Designing a minibinder for a bacterial HIRAN domain-containing protein

The target, a bacterial HIRAN domain-containing protein: MAVRAQRLIELHHSPVAGFQYHQGETVWSMLQTGMSLDLVREPDNAFDACAVRVDWQGHKLGYVPRTDNVFTCHLLDHGERVSAKILTLQTGNNPWDRIEIALFLAP

The starting binder: QSEEEREAKRALSTAMNQLLRGEKVELPEEYIDLFVDIIKGWFEKGGKTLTALAIKALGQVYPEKAEELAKELGISKEEIEEIVKKVQ

Here is the predicted structure of the unmutated complex.
Amino acid sequence: MAVRAQRLIELHHSPVAGFQYHQGETVWSMLQTGMSLDLVREPDNAFDACAVRVDWQGHKLGYVPRTDNVFTCHLLDHGERVSAKILTLQTGNNPWDRIEIALFLAP
Amino acid sequence: QSEEEREAKRALSTAMNQLLRGEKVELPEEYIDLFVDIIKGWFEKGGKTLTALAIKALGQVYPEKAEELAKELGISKEEIEEIVKKVQ
């Protein structure tokens, strides 16, 4: 039933690794809590075969951290529908604290 | 919702990552009842793969609790192993 969105399972919360190195600052003023994010597999990533990229409307924001990406990587590769939403946005000097996302599974 | 629920979900997520990496699984004892409730909720929402991974991870630290939970949910040990094997 679409009203409750009960079909989504909240997994956990995650920072976005490398947020300061991509387009996050360029689009910062447009980002709002609750916005949907795309999780994109990068199996050919030379640094991490389990890399899961985080995009907002075609803009790369960074990655699910390597410490948290393995089961998400496996779920996506198994054809499960995993998505993310912006949970918090914080202005500050600490780039790894700028954005927190919540991951969801649509069974 | 509660801060304890968020911490328990994070611990379960970490435990599933540890399981898939072949690392030692750690689950704080103070949240054991919350882990069970969270896994039941995932199962009720149709998260079959997630449920199997979580029960397997739980069983690394609390084998009796994991066995009881699987029995309560009607998921056989063989079914759990088959699902986990498919994803790793």
């Amino acid at each position: 039933m679409a009203v409750r969105a009960q079909r989504l399972i909240e997994l956990h919360h995650s920072p976005v690794a490398g947020f300061q190195y991509h387009q996050g600052e360029t689009v910062w003023s447009m980002l709002q809590t609750g916005m949907s994010l795309d999780l994109v597999r990068e199996p050919d990533n030379a640094f991490d075969a389990c890399a899961v990229r985080v995009d907002w409307q075609g803009h790369k924001l960074g990655y699910v951290p390597r410490t948290d990406n393995v089961f998400t990587c496996h779920l996506l590769d198994h054809g499960e529908r995993v998505s993310a939403k912006i949970l918090t946005l914080q202005t500050g000097n600490n780039p790894w604290d700028r954005i927190e996302i919540a991951l969801f599974l649509a069974p | 919702q509660s801060e304890e629920e968020r911490e328990a979900k994070r611990a379960l997520s970490t435990a599933m990552n540890q399981l898939l990496r072949g690392e030692k699984v750690e689950l704080p004892e103070e949240y054991i009842d919350l882990f069970v409730d969270i896994i039941k909720g995932w199962f009720e929402k149709g998260g079959k793969t997630l449920t199997a991974l979580a029960i397997k991870a739980l069983g690394q630290v609390y084998p009796e609790k994991a066995e009881e939970l699987a029995k309560e949910l009607g998921i056989s040990k063989e079914e759990i192993e088959e699902i986990v094997k498919k994803v790793q």

Every structure and binding outcome here comes from computation, not measurement.

Q: The binder's loop residue Gly46 only grazes target Pro107. What is the expected binding outcome of G46Y?

A: Probably much diminished binding. No reliable pose emerges. The loop may need glycine's flexibility or lack room for a ring.

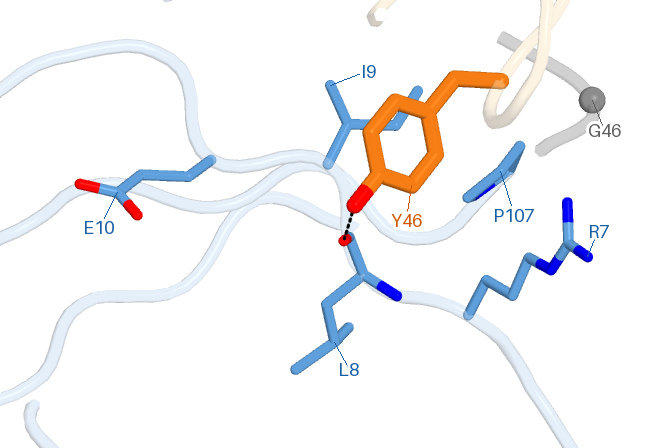
G46Y near target Ile9 and Pro107, with the old side chain gray, the new one orange and target residues blue. Only one of the repeated predictions is pictured each time, with dashes for its possible hydrogen bonds; the text follows the consensus of the predictions, so the two can differ.

Q: Thr14, in the binder's first helix, has no lasting target contact. How should T14D affect complex formation?

A: Complex formation is predicted to be strongly favoured, and T14D is carried forward. Binder Arg10 now packs against target His12, but Asp14 sits near the like charge of target Asp68, so its own contacts do not explain the gain.

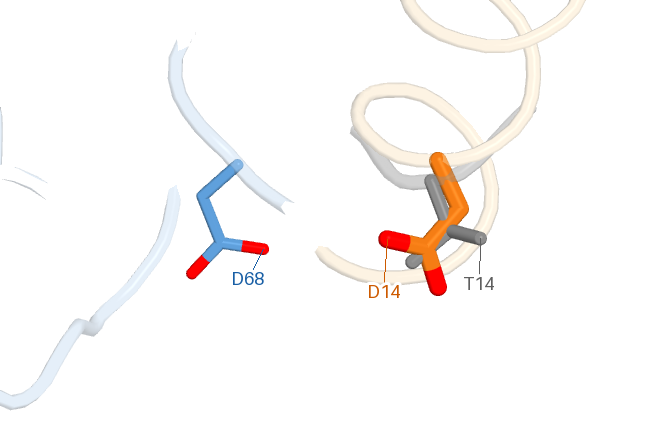
T14D beside target Asp68.

Q: Binder Asn17 rests against target Asp68 and Phe71 and hydrogen-bonds to the backbone of Val70 and Phe71. Does N17L make the association less stable?

A: No, predicted stability is about the same, and Asn17 stays. Leucine's side chain cannot make those bonds, and the binder sits differently, with Leu17 against target His78. The tie therefore says little about whether leucine suits the original site.

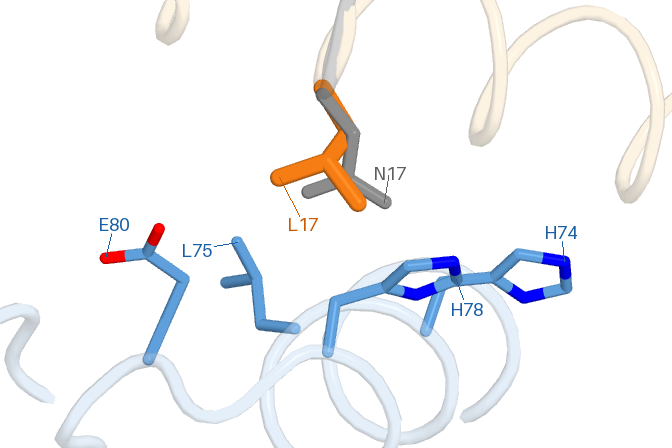
N17L near target His74 and His78, with the old binder laid onto the new pose.

Q: Binder Leu20 lies against target Val70, Phe71 and His74. Is the L20P mutant a stronger binder than the best design so far?

A: No, it is predicted to be far weaker. Pro20 loses Phe71, and binder Arg21 trades its bond to the target's Thr67 backbone for other partners. Proline probably distorts the first helix while covering less hydrophobic surface.

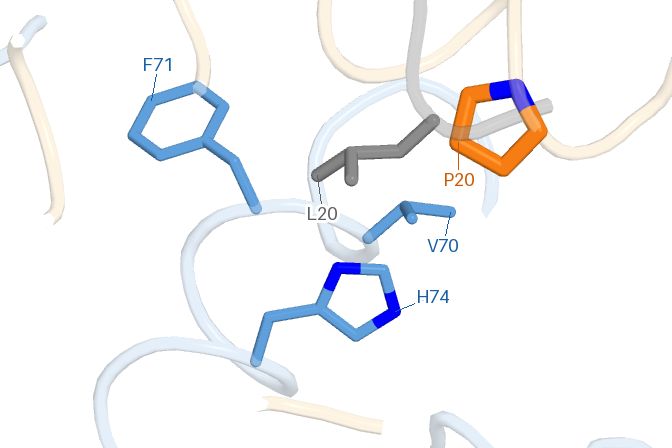
L20P with target Val70, Phe71 and His74.

Q: Binder Met16 touches target Phe71, and Asn17 bonds to the backbone there. Do M16K and N17M together cost us anything in binding?

A: Yes, much of the predicted binding is lost, and no dependable pose remains. A charge beside an aromatic ring or the missing hydrogen bonds could be responsible.

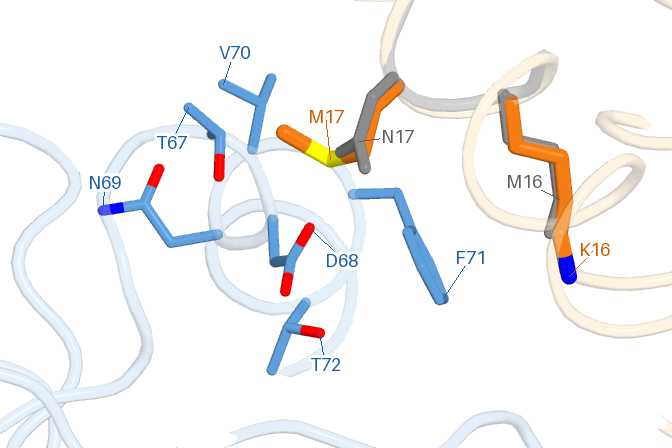
M16K and N17M near target Val70 and Phe71, with the mutant laid onto the earlier pose.

Q: Binder Arg10 packs against target His12, bonds to the His13 backbone and forms a salt bridge with Asp68. What does R10Y do to affinity?

A: It lowers predicted affinity sharply. Tyr10 keeps only the His12 contact, suggesting that a positive charge within reach of Asp68 matters.

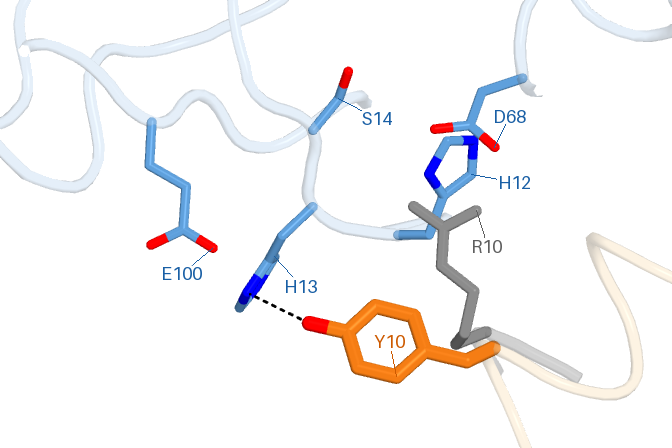
R10Y with target His12, His13 and Asp68.

Q: Lys45, in the binder's second helix, leans on target Ile9. What binding outcome should we expect from K45Y?

A: Probably much diminished binding. Tyr45 keeps Ile9 and adds target Arg7, and further contacts appear elsewhere. These do not account for the loss, and they show that more contact need not improve a prediction.

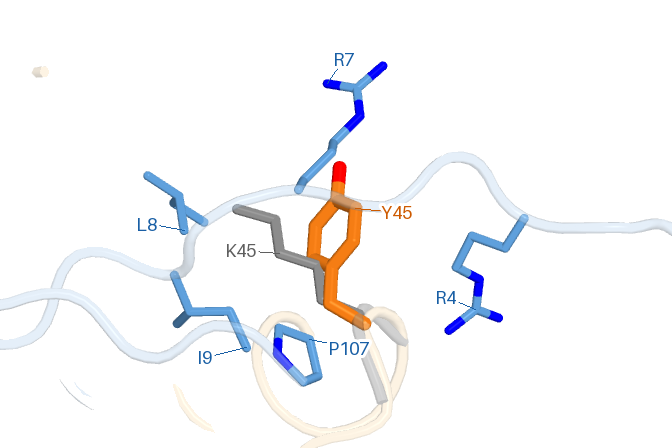
K45Y with target Arg7 and Ile9.

Q: Binder Arg6 touches target His13, while Val87 packs against His74 and His78 and bonds to His74 through its own backbone. What do R6F and V87S together do to complex formation?

A: Complex formation is predicted to be strongly disfavoured. Phe6 still touches His13, but Ser87 keeps only the backbone bond, and binder Arg10 loses its hold on His12 and His13. Lost packing at position 87 is a plausible cause, though neither replacement is isolated.

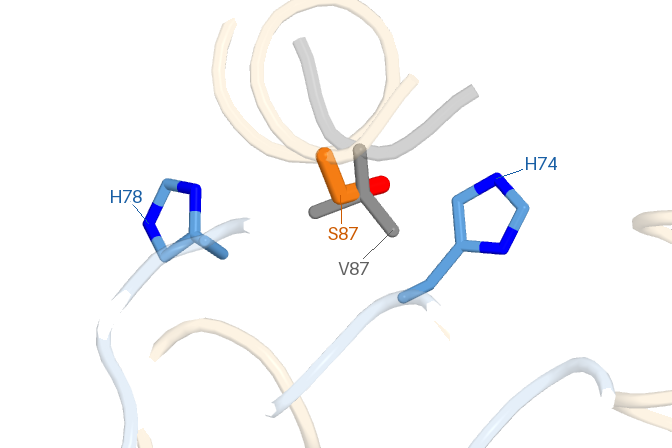
V87S with target His74 and His78.

Q: Binder Lys9 lies against target Leu11. Does K9Q make the association less stable?

A: Yes, it becomes less stable in the prediction. Gln9 bonds to the backbone of target Glu10 and Leu11, and binder Ser13 switches its bond from His12 to the Leu11 backbone. Lysine's long hydrocarbon stem may suit Leu11 better than an amide does.

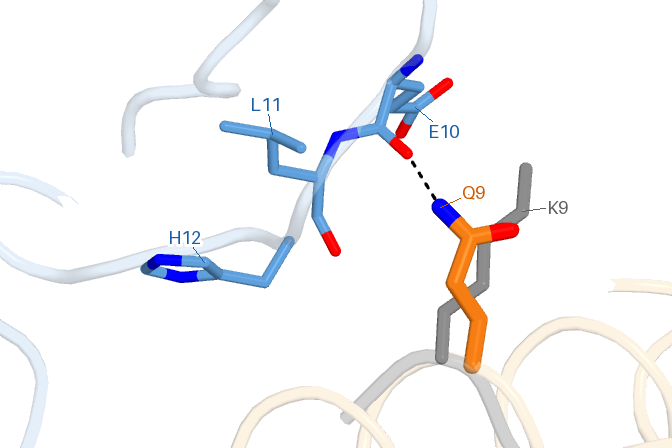
K9Q with target Glu10, Leu11 and His12.

Q: Binder Leu20 covers target Val70, Phe71 and His74, and Val87 meets His74 and His78. Is the mutant with L20M and V87Q stronger than the best design so far?

A: No, it is expected to be far weaker. Met20 loses Val70, and Gln87 keeps the backbone bond without the packing. Branched hydrophobic side chains may fit both sites better, but the effects cannot be separated here.

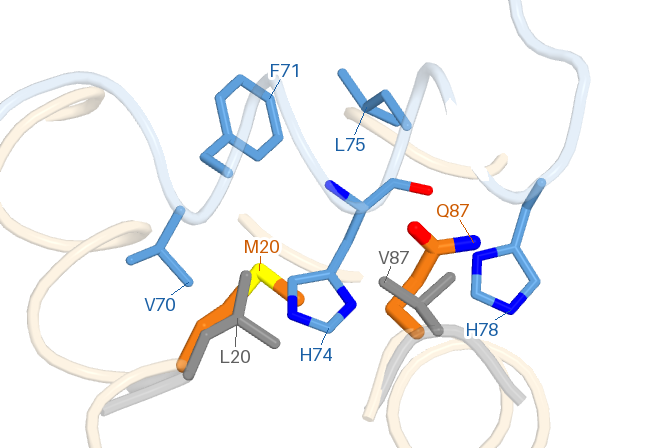
L20M and V87Q with target Val70, Phe71, His74 and His78.

Q: Binder Met16 rests on target Phe71, and Leu53, in the third helix, just brushes target Leu75. Do M16L and L53K cost us any binding?

A: Yes, the predicted loss is large. Both new residues touch Phe71, while binder Thr49 loses its packing on target Leu75 and its bond to Glu80. Lysine may be unwelcome in this hydrophobic patch, although M16L could contribute.

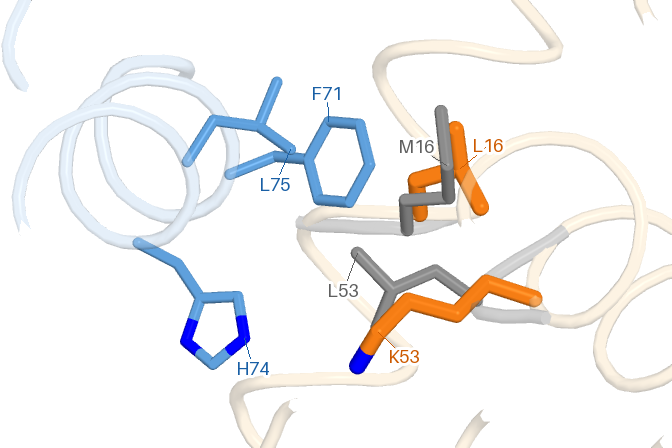
M16L and L53K with target Phe71, His74 and Leu75.

Q: Binder Ser13 sits against target His12 and Phe71 and hydrogen-bonds to His12. What does S13A do to affinity?

A: It raises predicted affinity, and S13A is kept. Ala13 packs against both rings, and binder Arg10 now bonds to His12. Alanine favours a helix and avoids burying a hydroxyl, which may make the serine's bond dispensable.

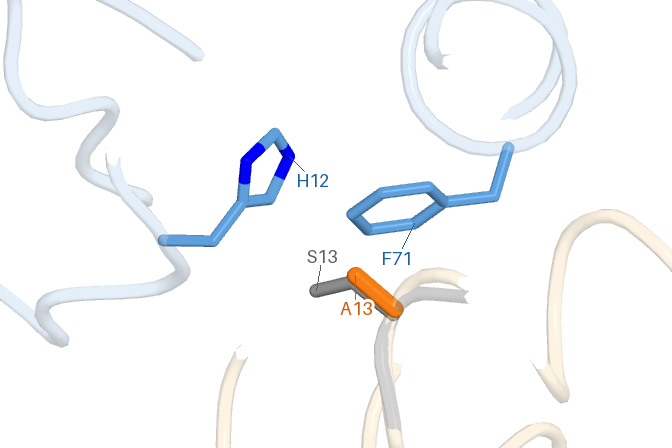
S13A with target His12 and Phe71.

Q: Binder Arg6 touches target His13, and Asn17 meets Asp68 and bonds to the Val70 and Phe71 backbone. What is the expected outcome of R6N with N17L?

A: Probably much diminished binding, with no trustworthy pose. N17L alone was neutral in an earlier design but moved the binder, so R6N, the combination or the presence of Ala13 may explain the difference.

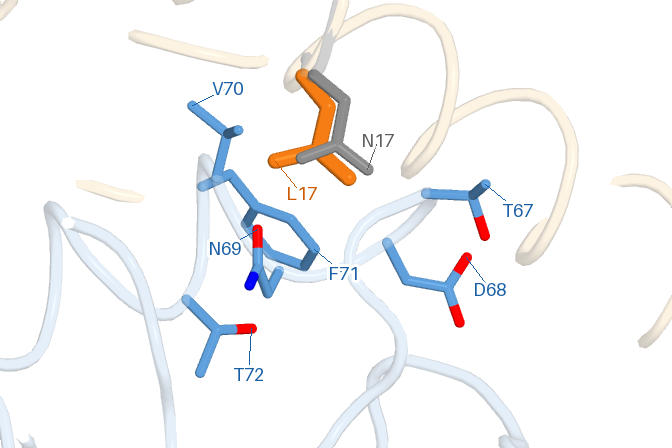
N17L near target Asp68, Val70 and Phe71, with the mutant laid onto the earlier pose.

Q: Binder Arg10 engages target His12, the His13 backbone and Asp68, while Ile39 has no persistent target contact. How should R10K with I39L affect complex formation?

A: Complex formation is predicted to be favoured, and both replacements are carried forward. Lys10 keeps the His12 packing and the Asp68 salt bridge but drops the histidine hydrogen bonds. Leu39 still has no lasting target contact, and binder Lys45 gains a bond to the target's Leu8 backbone. Neither replacement can take sole credit, but alongside R10Y this suggests that the charge at position 10 matters more than those histidine bonds.

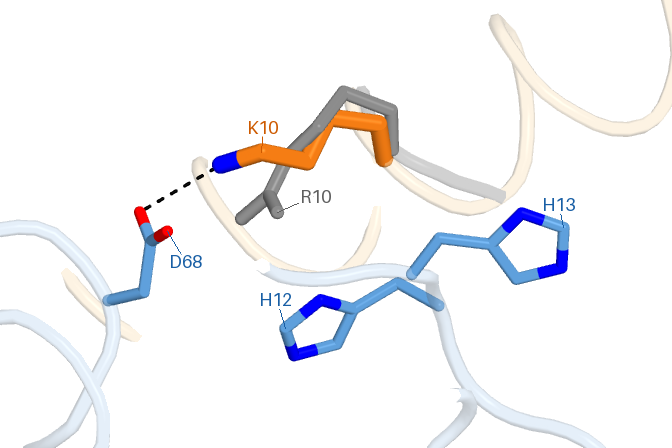
R10K with target His12, His13 and Asp68.

Q: Binder Val87 packs against target His74 and His78, with a backbone bond to His74. Does V87Q alone make the association less stable?

A: Yes, it is predicted to be far less stable. Gln87 touches only His78. Glutamine is now isolated as harmful, and together with the earlier mutants this points to a need for compact hydrophobic packing against His74.

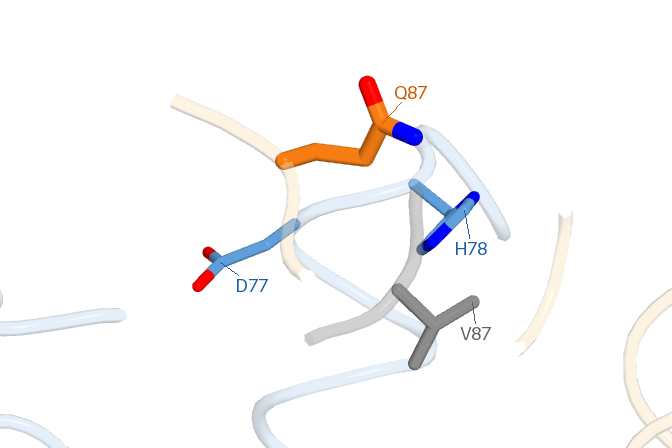
V87Q near target Asp77 and His78, with the old binder laid onto the new pose.

Q: Binder Lys9 touches target Leu11, and Leu50 nestles among Ile9, Leu11, Phe71 and Leu105. Is the mutant with K9D and L50F stronger than the best design so far?

A: No, it is predicted to be far weaker and has no reliable pose. Aspartate lacks lysine's long stem, and phenylalanine may overfill the hydrophobic pocket. Either could be responsible.

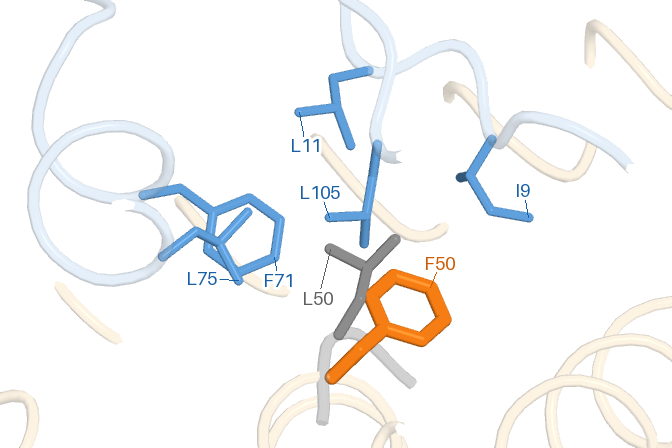
L50F with target Ile9, Leu11, Phe71 and Leu105.

Q: Gln1, at the binder's tip, only skims target Glu10 and His13. Does Q1R cost us any binding?

A: No, predicted binding holds, and Gln1 stays. Arg1 makes no lasting target contact, as one might expect of a mobile chain end.

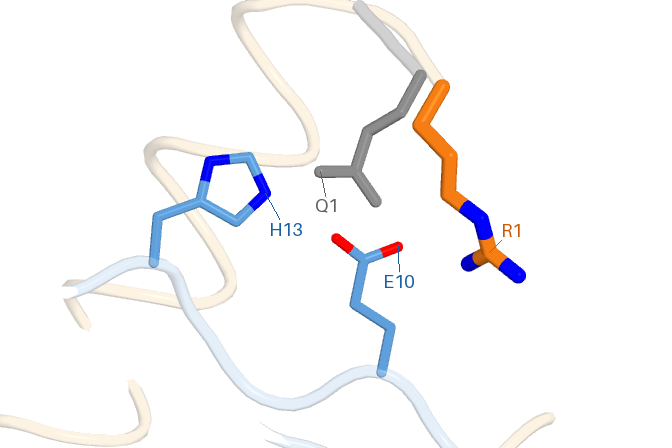
Q1R near target Glu10 and His13.

Q: Binder Ala13 fits against target His12 and Phe71, and Asn17 touches Asp68 and bonds to the Val70 and Phe71 backbone. What do A13Q and N17Y do to affinity?

A: They lower predicted affinity greatly. The binder shifts: Gln13 takes over Asn17's backbone partners, while Tyr17 lies against target Phe71, His74 and His78, bonding to the last. The larger side chains may not fit the original arrangement.

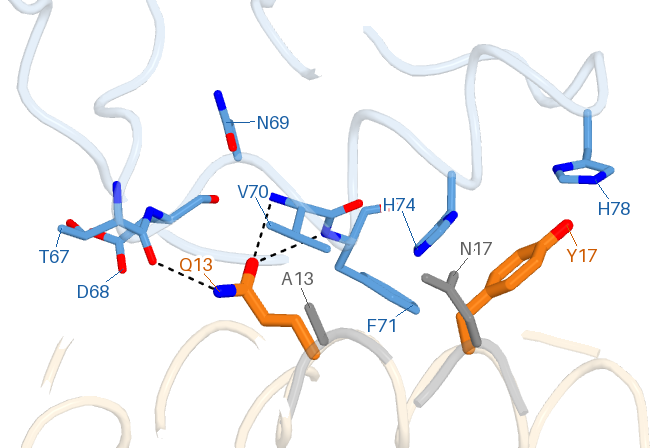
A13Q and N17Y near target Val70, Phe71, His74 and His78, with the old binder laid onto the new pose.

The best design overall carries T14D, S13A, R10K and I39L. It has a confidently modelled interface and is predicted to bind far better than the starting binder.

Its sequence: QSEEEREAKKALADAMNQLLRGEKVELPEEYIDLFVDILKGWFEKGGKTLTALAIKALGQVYPEKAEELAKELGISKEEIEEIVKKVQ

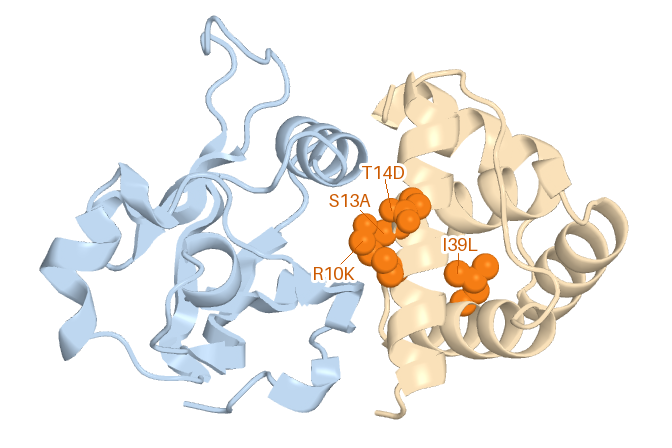
The final complex, with the target pale blue, the binder pale orange and the side chains that differ from the start as orange spheres.

The predictions favour a binder whose first helix covers the target's Phe71 region with a small Ala13 and hydrophobic Met16 and Leu20, while Asn17 and Arg21 hydrogen-bond to the nearby target backbone. Along the same helix they favour lysine at position 9 against target Leu11, a positive charge at 10 for target Asp68, and aspartate at 14, though its benefit is unexplained.

Elsewhere on the binder, the favoured design has Trp42 and Lys45 against target Ile9, Thr49 bonded to Glu80, Leu50 in the hydrophobic pocket by Leu11 and Leu105, and a compact Val87 against His74 and His78. Trp42, Thr49 and Arg21 were never replaced, so their roles rest on modelled contacts alone.

The predictions argue against proline at binder position 20, tyrosine at 10, 45 or 46, and glutamine at 9 or 87. Added bulk at 13, 17 or 50 and lysine at 16 or 53 also look risky, although those were tried only in pairs.